# Mutating a minibinder against a Corallincola DUF2750 protein

A proline set within a helix, with a glycine beside it and lysines on either side, was the most distinctive residue of the site. The target was a DUF2750 domain-containing protein from Corallincola, possibly a single domain of it, and the starting design was an 88-residue minibinder.

Target sequence: MTDTAKNTTALFGEKSETRYEAFLEMALAAEQVWVLKDDEGCLIVTSGDEECLPVWPSEDAAAACAIADWKGLEPLAVSLVDWMEKWLPGMEKDDRVVAVFPNLAGESLVVSASELYAELDA

Starting binder sequence: SFYRDIDLEELLRRLEERIRGLEIEEVEVEISEENPNILYVYFRLREDGKWYAVLLHLRRFRSLEALTEEIIREFEEFPESFPRFRRR

Folding the sequences together gives this model.
């Protein structure tokens, strides 16, 4: 798995669990994560009452997912320090969950901000 | 011993006074149960009604004044990395 993590768009074909593990490795190594945004803000997807922030381990993976309903959004880098100290605590306060490394069909593991924090802080 | 005797009620009072010129509707403060050196400062933006946070390490501060000023600095600069309108 980890041998192919450096070509992140190649991982879209893997299972969501595999992409999740790759995300953890890559975020720690690169000390940053990527989200999608436009002039009005960062992409949040809603399913029922749940707000979900998609996140990717690389710019090219995030950019590749800016298709269909997400067309026109641009990648935004978030430092790992800001992710851990500002984004995840704020998302937990607001009950916002994280979609980790969605593929082109929008599939991913979805985890709470606190669970993701614990995995990255381990 | 500022760190061990922090007056959270006074901190909150100062923050509530200082946010009157900012686009912040509400502020809360909380010391982490797991790590008493960690202060969470939550703030709710007027524009979107959503909560945001900054995590601060209390041992880095020697006075309530210094802590208050750093939090306000974070409010004024946070969140360039979040999806919202920002005034300078």
């Amino acid at each position: 798995m980890t041998d192919t993590a450096k070509n992140t768009t190649a991982l879209f074909g893997e299972k969501s669990e595999t992409r999740y593990e790759a995300f953890l490795e890559m975020a720690l190594a690169a000390e940053q994560v990527w989200v999608l945004k436009d002039d009005e803000g960062c992409l949040i997807v809603t399913s029922g009452d749940e707000e979900c922030l998609p996140v990717w381990p690389s710019e090219d993976a995030a950019a590749a997912c800016a298709i269909a309903d997400w067309k026109g959004l641009e990648p935004l880098a978030v430092s790992l320090v800001d992710w851990m100290e500002k984004w995840l605590p704020g998302m937990e306060k607001d009950d916002r969950v994280v979609a980790v490394f969605p593929n082109l069909a929008g599939e991913s593991l979805v985890v709470s901000a606190s669970e993701l924090y614990a995995e990255l802080d381990a | 011993s500022f760190y061990r005797d922090i007056d959270l009620e006074e901190l909150l009072r100062r923050l509530e006074e200082r946010i009157r010129g900012l686009e912040i509707e509400e502020v809360e403060v909380e010391i982490s149960e797991e790590n008493p050196n960690i202060l969470y400062v939550y703030f709710r933006l007027r524009e979107d009604g959503k909560w945001y946070a900054v995590l601060l390490h209390l041992r880095r501060f020697r006075s309530l004044e210094a802590l208050t000023e750093e939090i306000i600095r974070e409010f004024e600069e946070f969140p360039e990395s979040f999806p919202r309108f920002r005034r300078r």

Every structure and every effect on binding described here was computed, not measured. Each mutant was made from the best design so far and compared with it. All mutations were in the binder.

## 1. K50H

K50H, in the binder's third strand, ranked better and was carried forward. The lysine had formed a salt bridge with target E51 but also lay near the like charge of target R96. Histidine gave up that bridge and instead rested against target D94 and R96, hydrogen bonding to both. Next door, binder W51 gained a backbone hydrogen bond to target D94. Relief of charge repulsion and the new polar contacts probably outweighed the lost bridge.

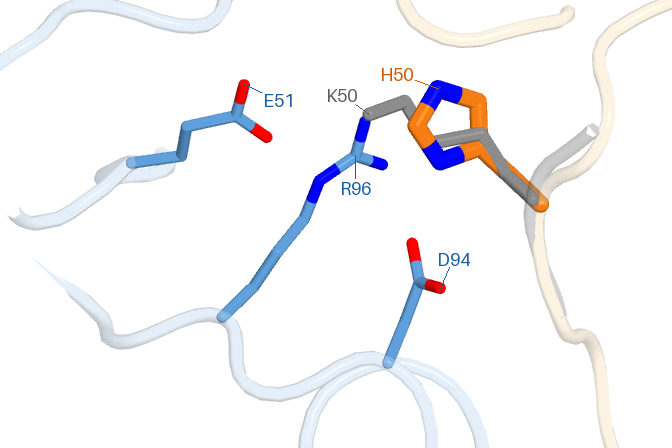
K50H with target E51, D94 and R96, showing the old side chain in gray, the new one in orange and target residues in blue. Dashes in these pictures mark polar contacts in a single prediction; the text counts only contacts that most of the models share.

## 2. A53G

A53G, further along the same strand, gave a large predicted gain and was kept. Alanine had pressed against target P89, whereas glycine only grazed target E85, K86 and G90. A backbone hydrogen bond between binder R88 and target I44 was also lost, so the contacts alone did not explain the gain. Removing the methyl group may have let the strand settle more comfortably against the target helix.

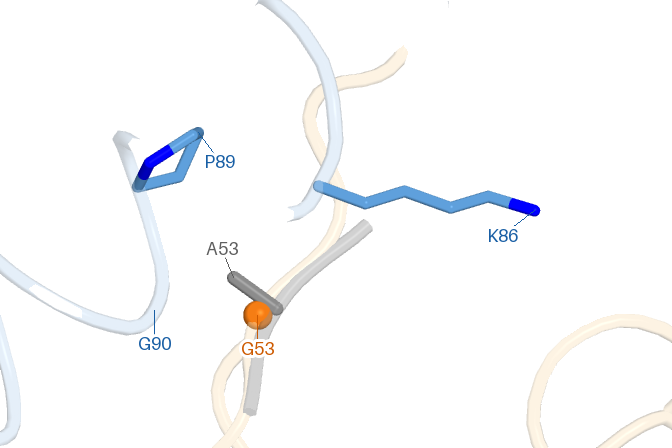
A53G with target K86, P89 and G90.

## 3. R86W

With R86W, in the binder's C-terminal loop, predicted binding was essentially unchanged, and arginine stayed. Tryptophan lost the salt bridge to target D38 but still lay against target E40 and G41 and kept the backbone pairing with target C42. It added a backbone hydrogen bond with target I44, while binder R88 reached target L73. These gains may have offset the missing charge pair.

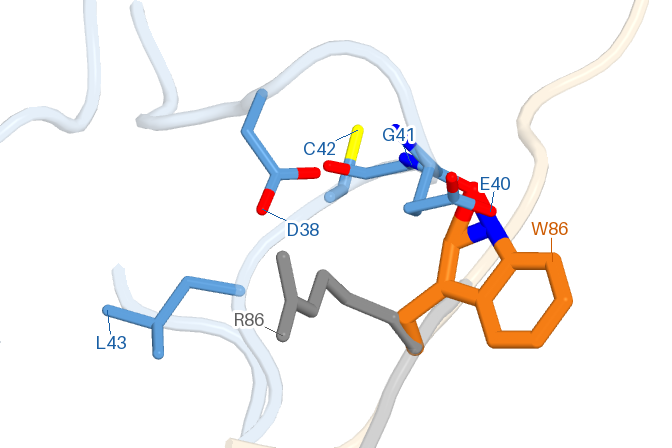
R86W with target D38, E40, G41, C42 and L43.

## 4. Y42L

Y42L, in the second strand, ranked far worse and was dropped. Leucine touched target P89 and K93, just as tyrosine had. Elsewhere, binder V54 lost contact with target K86, although binder P83 reached target L76 and binder R88 regained its backbone bond with target I44. These exchanges did not readily account for so large a loss. The flat aromatic ring may have covered the proline and lysine better than a shorter, branched side chain could.

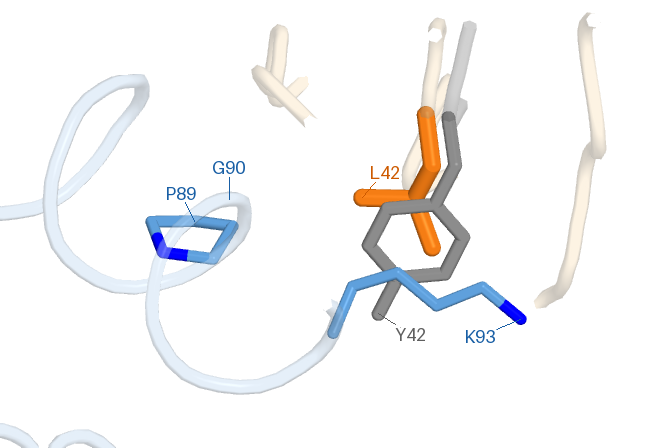
Y42L with target P89, G90 and K93.

## 5. S81G

Predicted binding was stronger with S81G, in the C-terminal loop, and this mutant became the best design so far. Serine's hydrogen bond to target K86 gave way to a backbone hydrogen bond from glycine to target W87. Binder E80 now bonded to target K86 through its backbone, and binder R84 bonded to the backbone of target D39 and leaned on target E40. Binder H50 no longer nestled against target D94. Glycine's wider range of backbone angles probably let the loop fit the surface more closely.

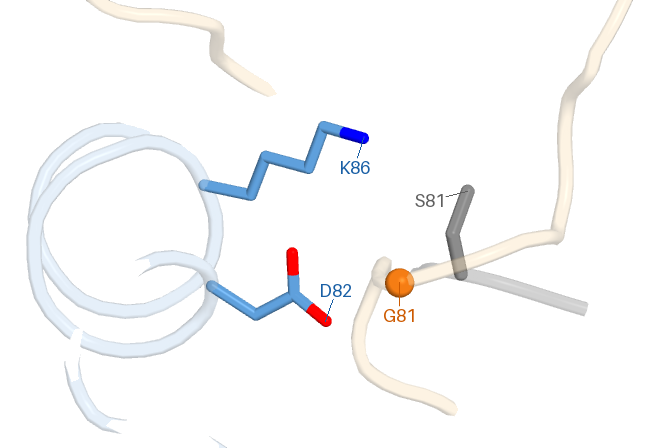
S81G with target D82 and K86.

## 6. G53A

G53A, which restored the starting residue in the third strand, brought a predicted loss, so glycine remained. Alanine again met target P89, replacing glycine's faint contacts along the helix, and binder W51 stopped resting against target D94. This agreed with mutant 2 and suggested that even a methyl group here disturbed the fit of nearby strand residues.

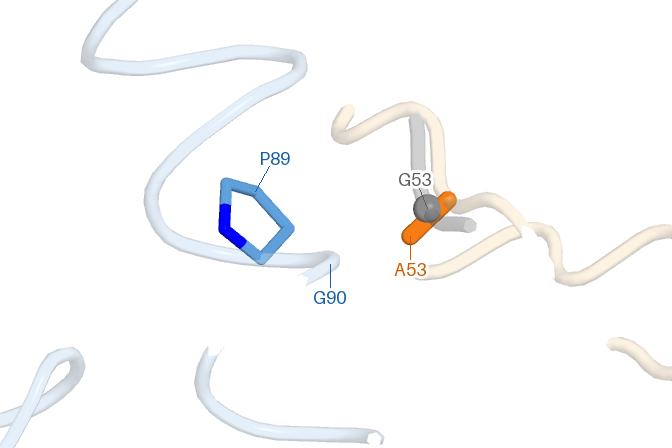
G53A with target P89 and G90.

## 7. F85R

The loop mutation F85R ranked worse and was not kept. Phenylalanine had sat among target I44, L53, M91 and R96, a largely hydrophobic patch. Arginine held on to I44 but brought its positive charge close to R96. Binder E80 lost its bond to target K86, and binder R84 lost its hold on target D39 and E40. Closer contacts at binder H50 and a hydrogen bond from binder H57 to target E85 did not compensate. Poorer burial and charge repulsion were the likely costs.

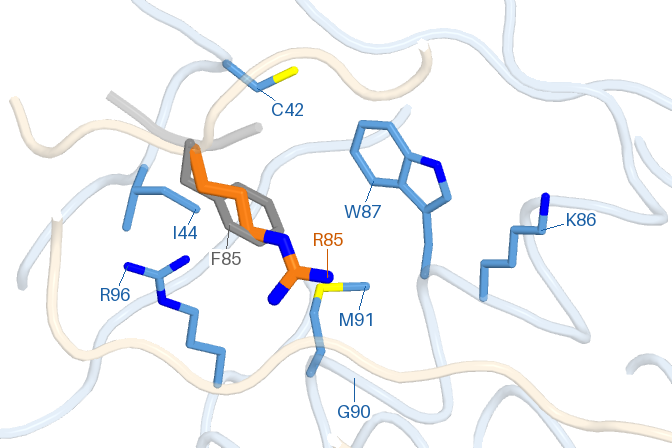
F85R with target C42, I44, K86, W87, G90, M91 and R96.

## 8. E80R

E80R, a charge reversal earlier in that loop, made predicted binding much weaker and was discarded. Glutamate had made a backbone hydrogen bond to target K86, while arginine found no lasting partner. The bond from binder G81 to target W87 also went, as did binder R84's contacts with target D39 and E40. Binder F82 and P83 now met target W87 and C42, respectively, as in the starting design. The loop appeared to have slipped from the arrangement gained with S81G, perhaps partly through repulsion from target K86.

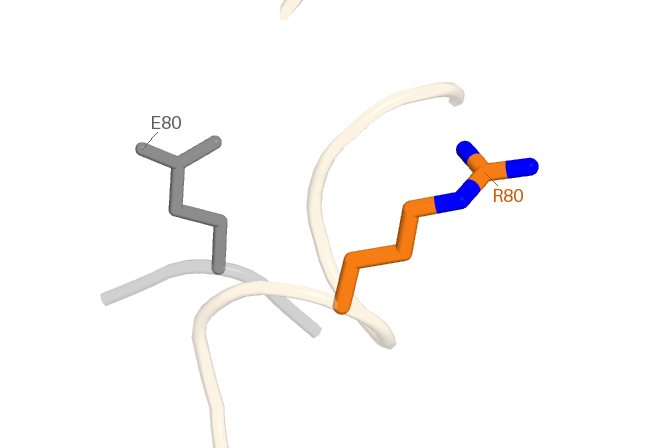
E80R, with the old binder overlaid on the new pose and no target residue near enough to be drawn.

## 9. G53M

G53M, in the third strand, ranked far worse and was set aside. Glycine had skimmed target E85, K86, P89 and G90, but the methionine mutant could not be placed reliably on the target, leaving no new contacts to interpret. Crowding was a plausible cause, given that the smaller alanine had already been disfavored.

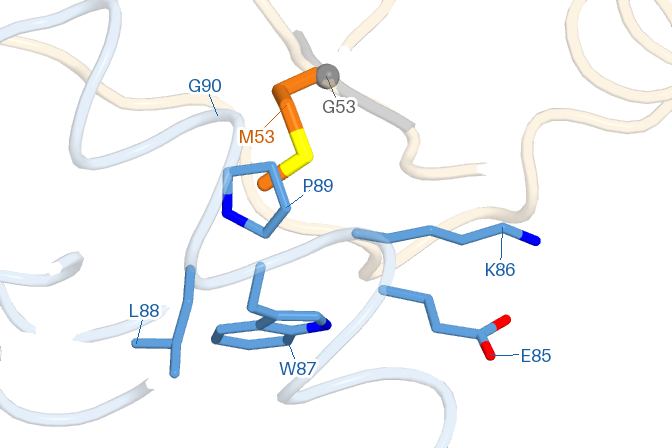
G53M overlaid on the earlier design's pose, with target E85, K86, W87, L88, P89 and G90.

## 10. E80W

E80W, in the C-terminal loop, produced a predicted loss, and glutamate was retained. Like arginine, tryptophan made no consistent contact with the target and lost the backbone bond to target K86. Binder R84 again let go of target D39 and E40, despite gains elsewhere that included a backbone bond between binder R86 and target I44. Because tryptophan is neutral, repulsion could not explain both substitutions. Glutamate more likely helped to hold the loop in a favorable shape.

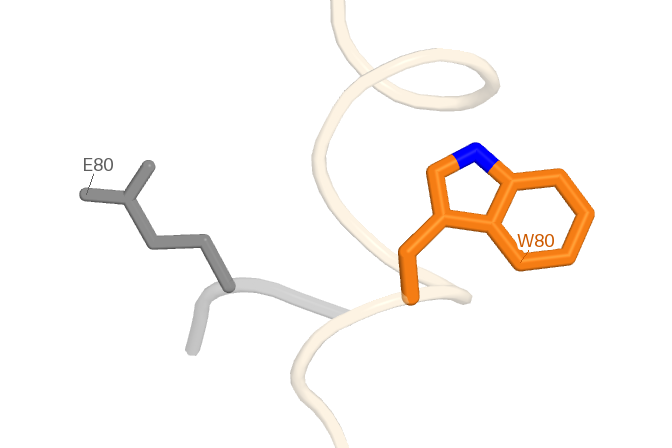
E80W, with the old binder superimposed on the new pose and no target residue within drawing distance.

## 11. V54F

V54F, in the third strand, strengthened predicted binding and joined the best design so far. Valine had only brushed target E85, whereas phenylalanine lay against target K86, with no other contact changing. A lysine has a long hydrocarbon stem beneath its charged tip, and the larger ring probably covered nonpolar surface there that valine could not reach well.

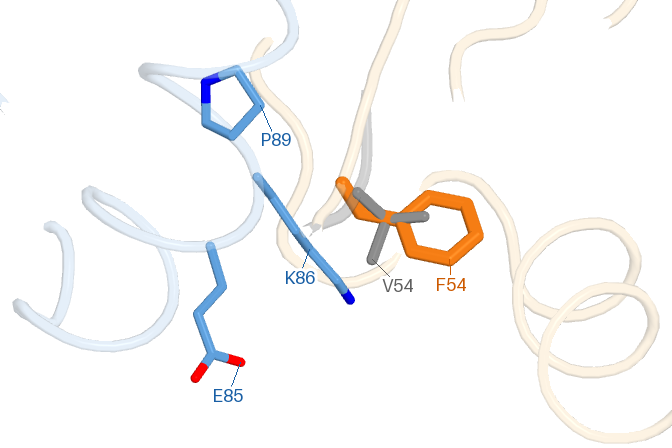
V54F with target E85, K86 and P89.

## 12. F85R

F85R, now made in the design carrying F54, again ranked worse and was dropped. This time arginine made only glancing contact with target C42 and I44, in place of phenylalanine's seat among target I44, L53, M91 and R96. Binder E80 and R84 lost their hydrogen bonds to target K86 and D39, respectively. No close approach to R96's charge appeared here, so lost hydrophobic contact and a disturbed loop offered the better explanation for both F85R mutants.

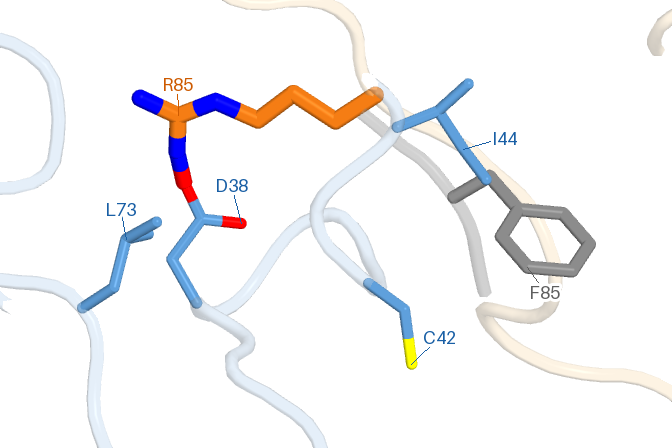
F85R with target D38, C42, I44 and L73, the old binder overlaid on the new pose.

## 13. L55F

A large predicted loss followed L55F, in the third strand, so leucine stayed. Both residues paired with the backbone of target E85 and contacted target E85 and Y117. Further away, binder R84 lost its contacts with target D39 and E40, while binder H50 settled against target D94. The local contacts did not explain the result, though the bulkier ring may have shifted how the binder sat.

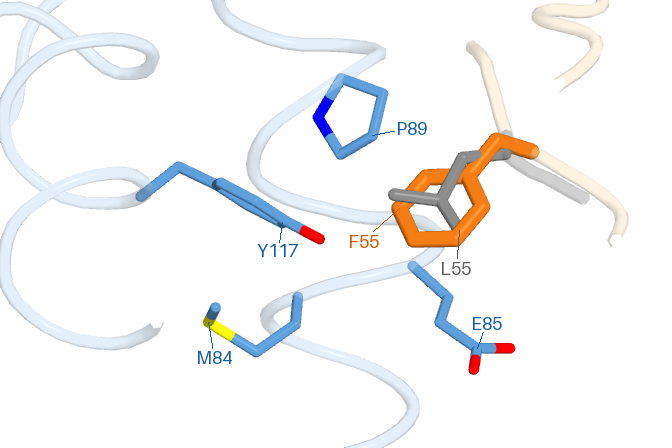
L55F with target M84, E85, P89 and Y117.

## 14. F54Y

F54Y, which added a hydroxyl to the third-strand ring, weakened predicted binding and was not adopted. Tyrosine rested on target K86 as phenylalanine had, and no change in contacts accounted for the difference. One possibility was that the hydroxyl became partly shielded from water without finding a hydrogen-bond partner.

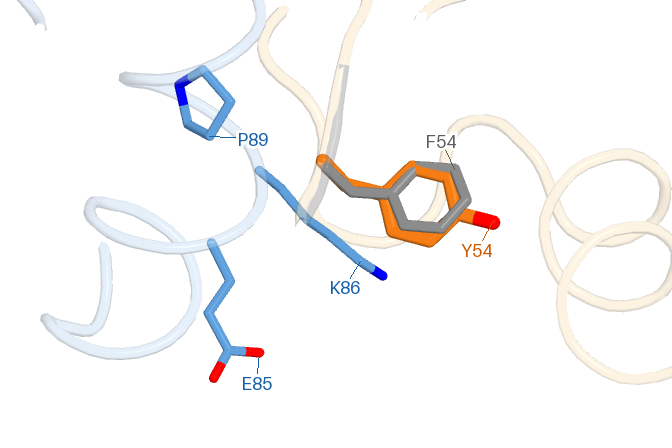
F54Y with target E85, K86 and P89.

## 15. E74R

E74R, in the binder's second helix, ranked worse and was left behind. Glutamate had formed a salt bridge with target K86, which arginine scarcely reached. Binder E77 took over the bridge, but that did not restore the ranking. The result suggested that an acid at position 74 suited this lysine better than a like charge did, even with another acid available nearby.

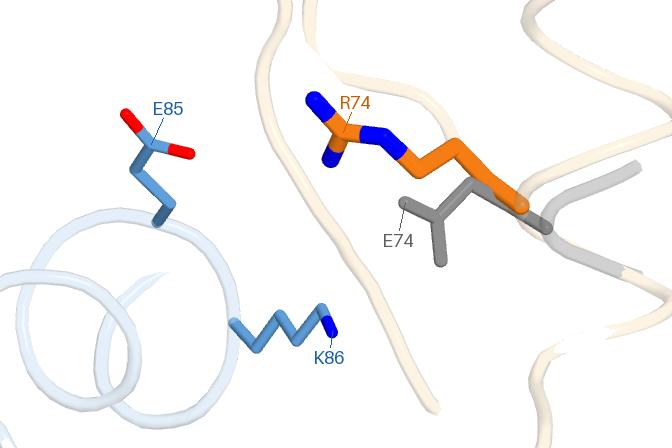
E74R with target E85 and K86.

## 16. Y40F

Y40F, in the second strand, left the ranking about level, and tyrosine was retained. Either ring lay against target P89. Binder W51 lost its backbone hydrogen bond to target D94 at no clear overall cost. The ring, more than its hydroxyl, therefore seemed to supply the useful contact at position 40.

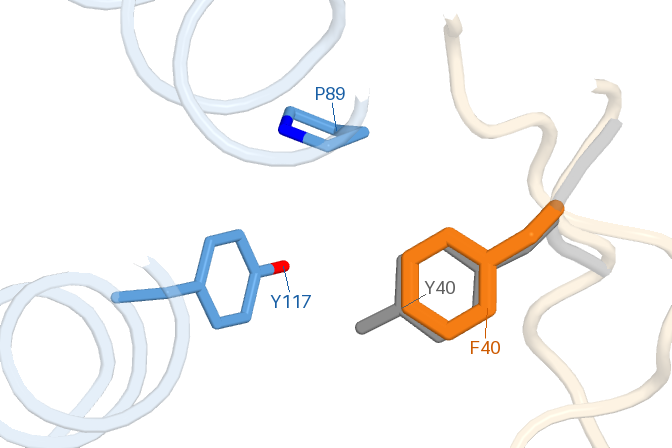
Y40F with target P89 and Y117.

## 17. G53F

Predicted binding was far weaker with G53F, in the third strand, and glycine stayed. Phenylalanine pressed on target P89, G90 and K93, where glycine had hardly met the helix. New contacts appeared, including a salt bridge from binder R60 to target E85. However, binder E28 lost its salt bridge with target K93, binder Y40 left target P89, and binder H50 lost its hydrogen bond to target D94. The ring probably acted as a wedge, tilting the sheet away from its established partners.

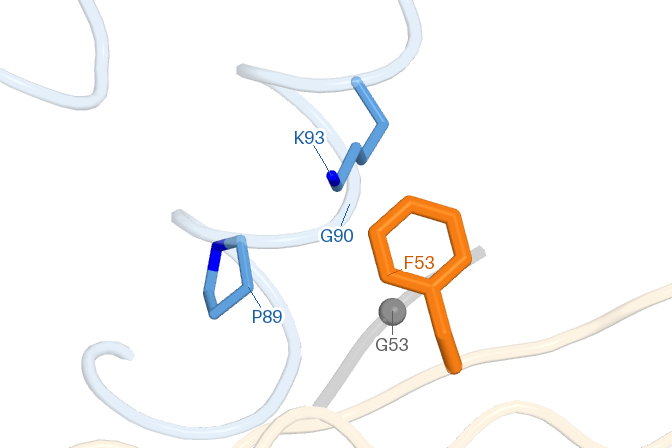
G53F with target P89, G90 and K93.

## The final design

The best design overall was mutant 11, carrying K50H + A53G + V54F + S81G. It ranked far better than the starting design, and its interface was predicted with confidence.

Final binder sequence: SFYRDIDLEELLRRLEERIRGLEIEEVEVEISEENPNILYVYFRLREDGHWYGFLLHLRRFRSLEALTEEIIREFEEFPEGFPRFRRR

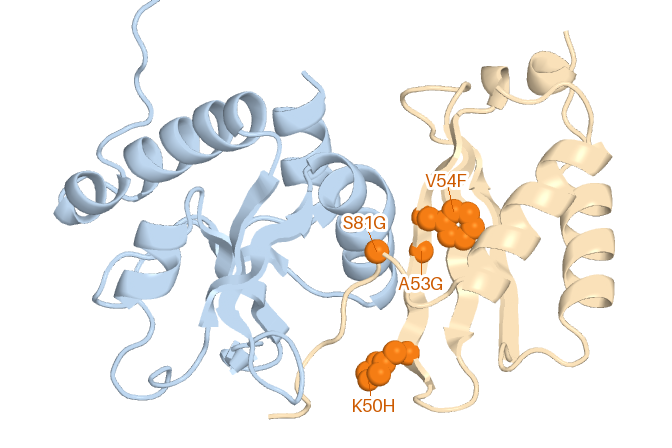
The whole final complex, with the target in pale blue, the binder in pale orange and side chains that differ from the start as orange spheres.

## What the predictions favored

The predictions favored a binder sheet lying close against the helical surface around target P89. Binder position 53 did best as glycine, with alanine, methionine and phenylalanine all ranking lower. Around it, the preferred side chains were tyrosine or phenylalanine at 40, tyrosine over leucine at 42, phenylalanine over valine or tyrosine at 54, and leucine over phenylalanine at 55.

Polar partners bordered this patch. Histidine at binder position 50 suited target D94 and R96 better than lysine did, and glutamate at 74 matched target K86. Binder E28 paired with target K93, and binder W51 covered target K93 and D94, though neither binder residue was varied.

The binder's C-terminal loop carried the rest of the modelled interface. It did best with glutamate at 80, glycine at 81 and phenylalanine at 85, the last seated among target I44, L53 and M91. Binder R84 and R86 paired with the backbone of target C42, and position 86 tolerated tryptophan.

The changes to avoid, on these predictions, were added bulk at binder positions 53 and 55, loss of the ring at 42, replacement of glutamate at 80, and positive charge at 50, 74 or 85.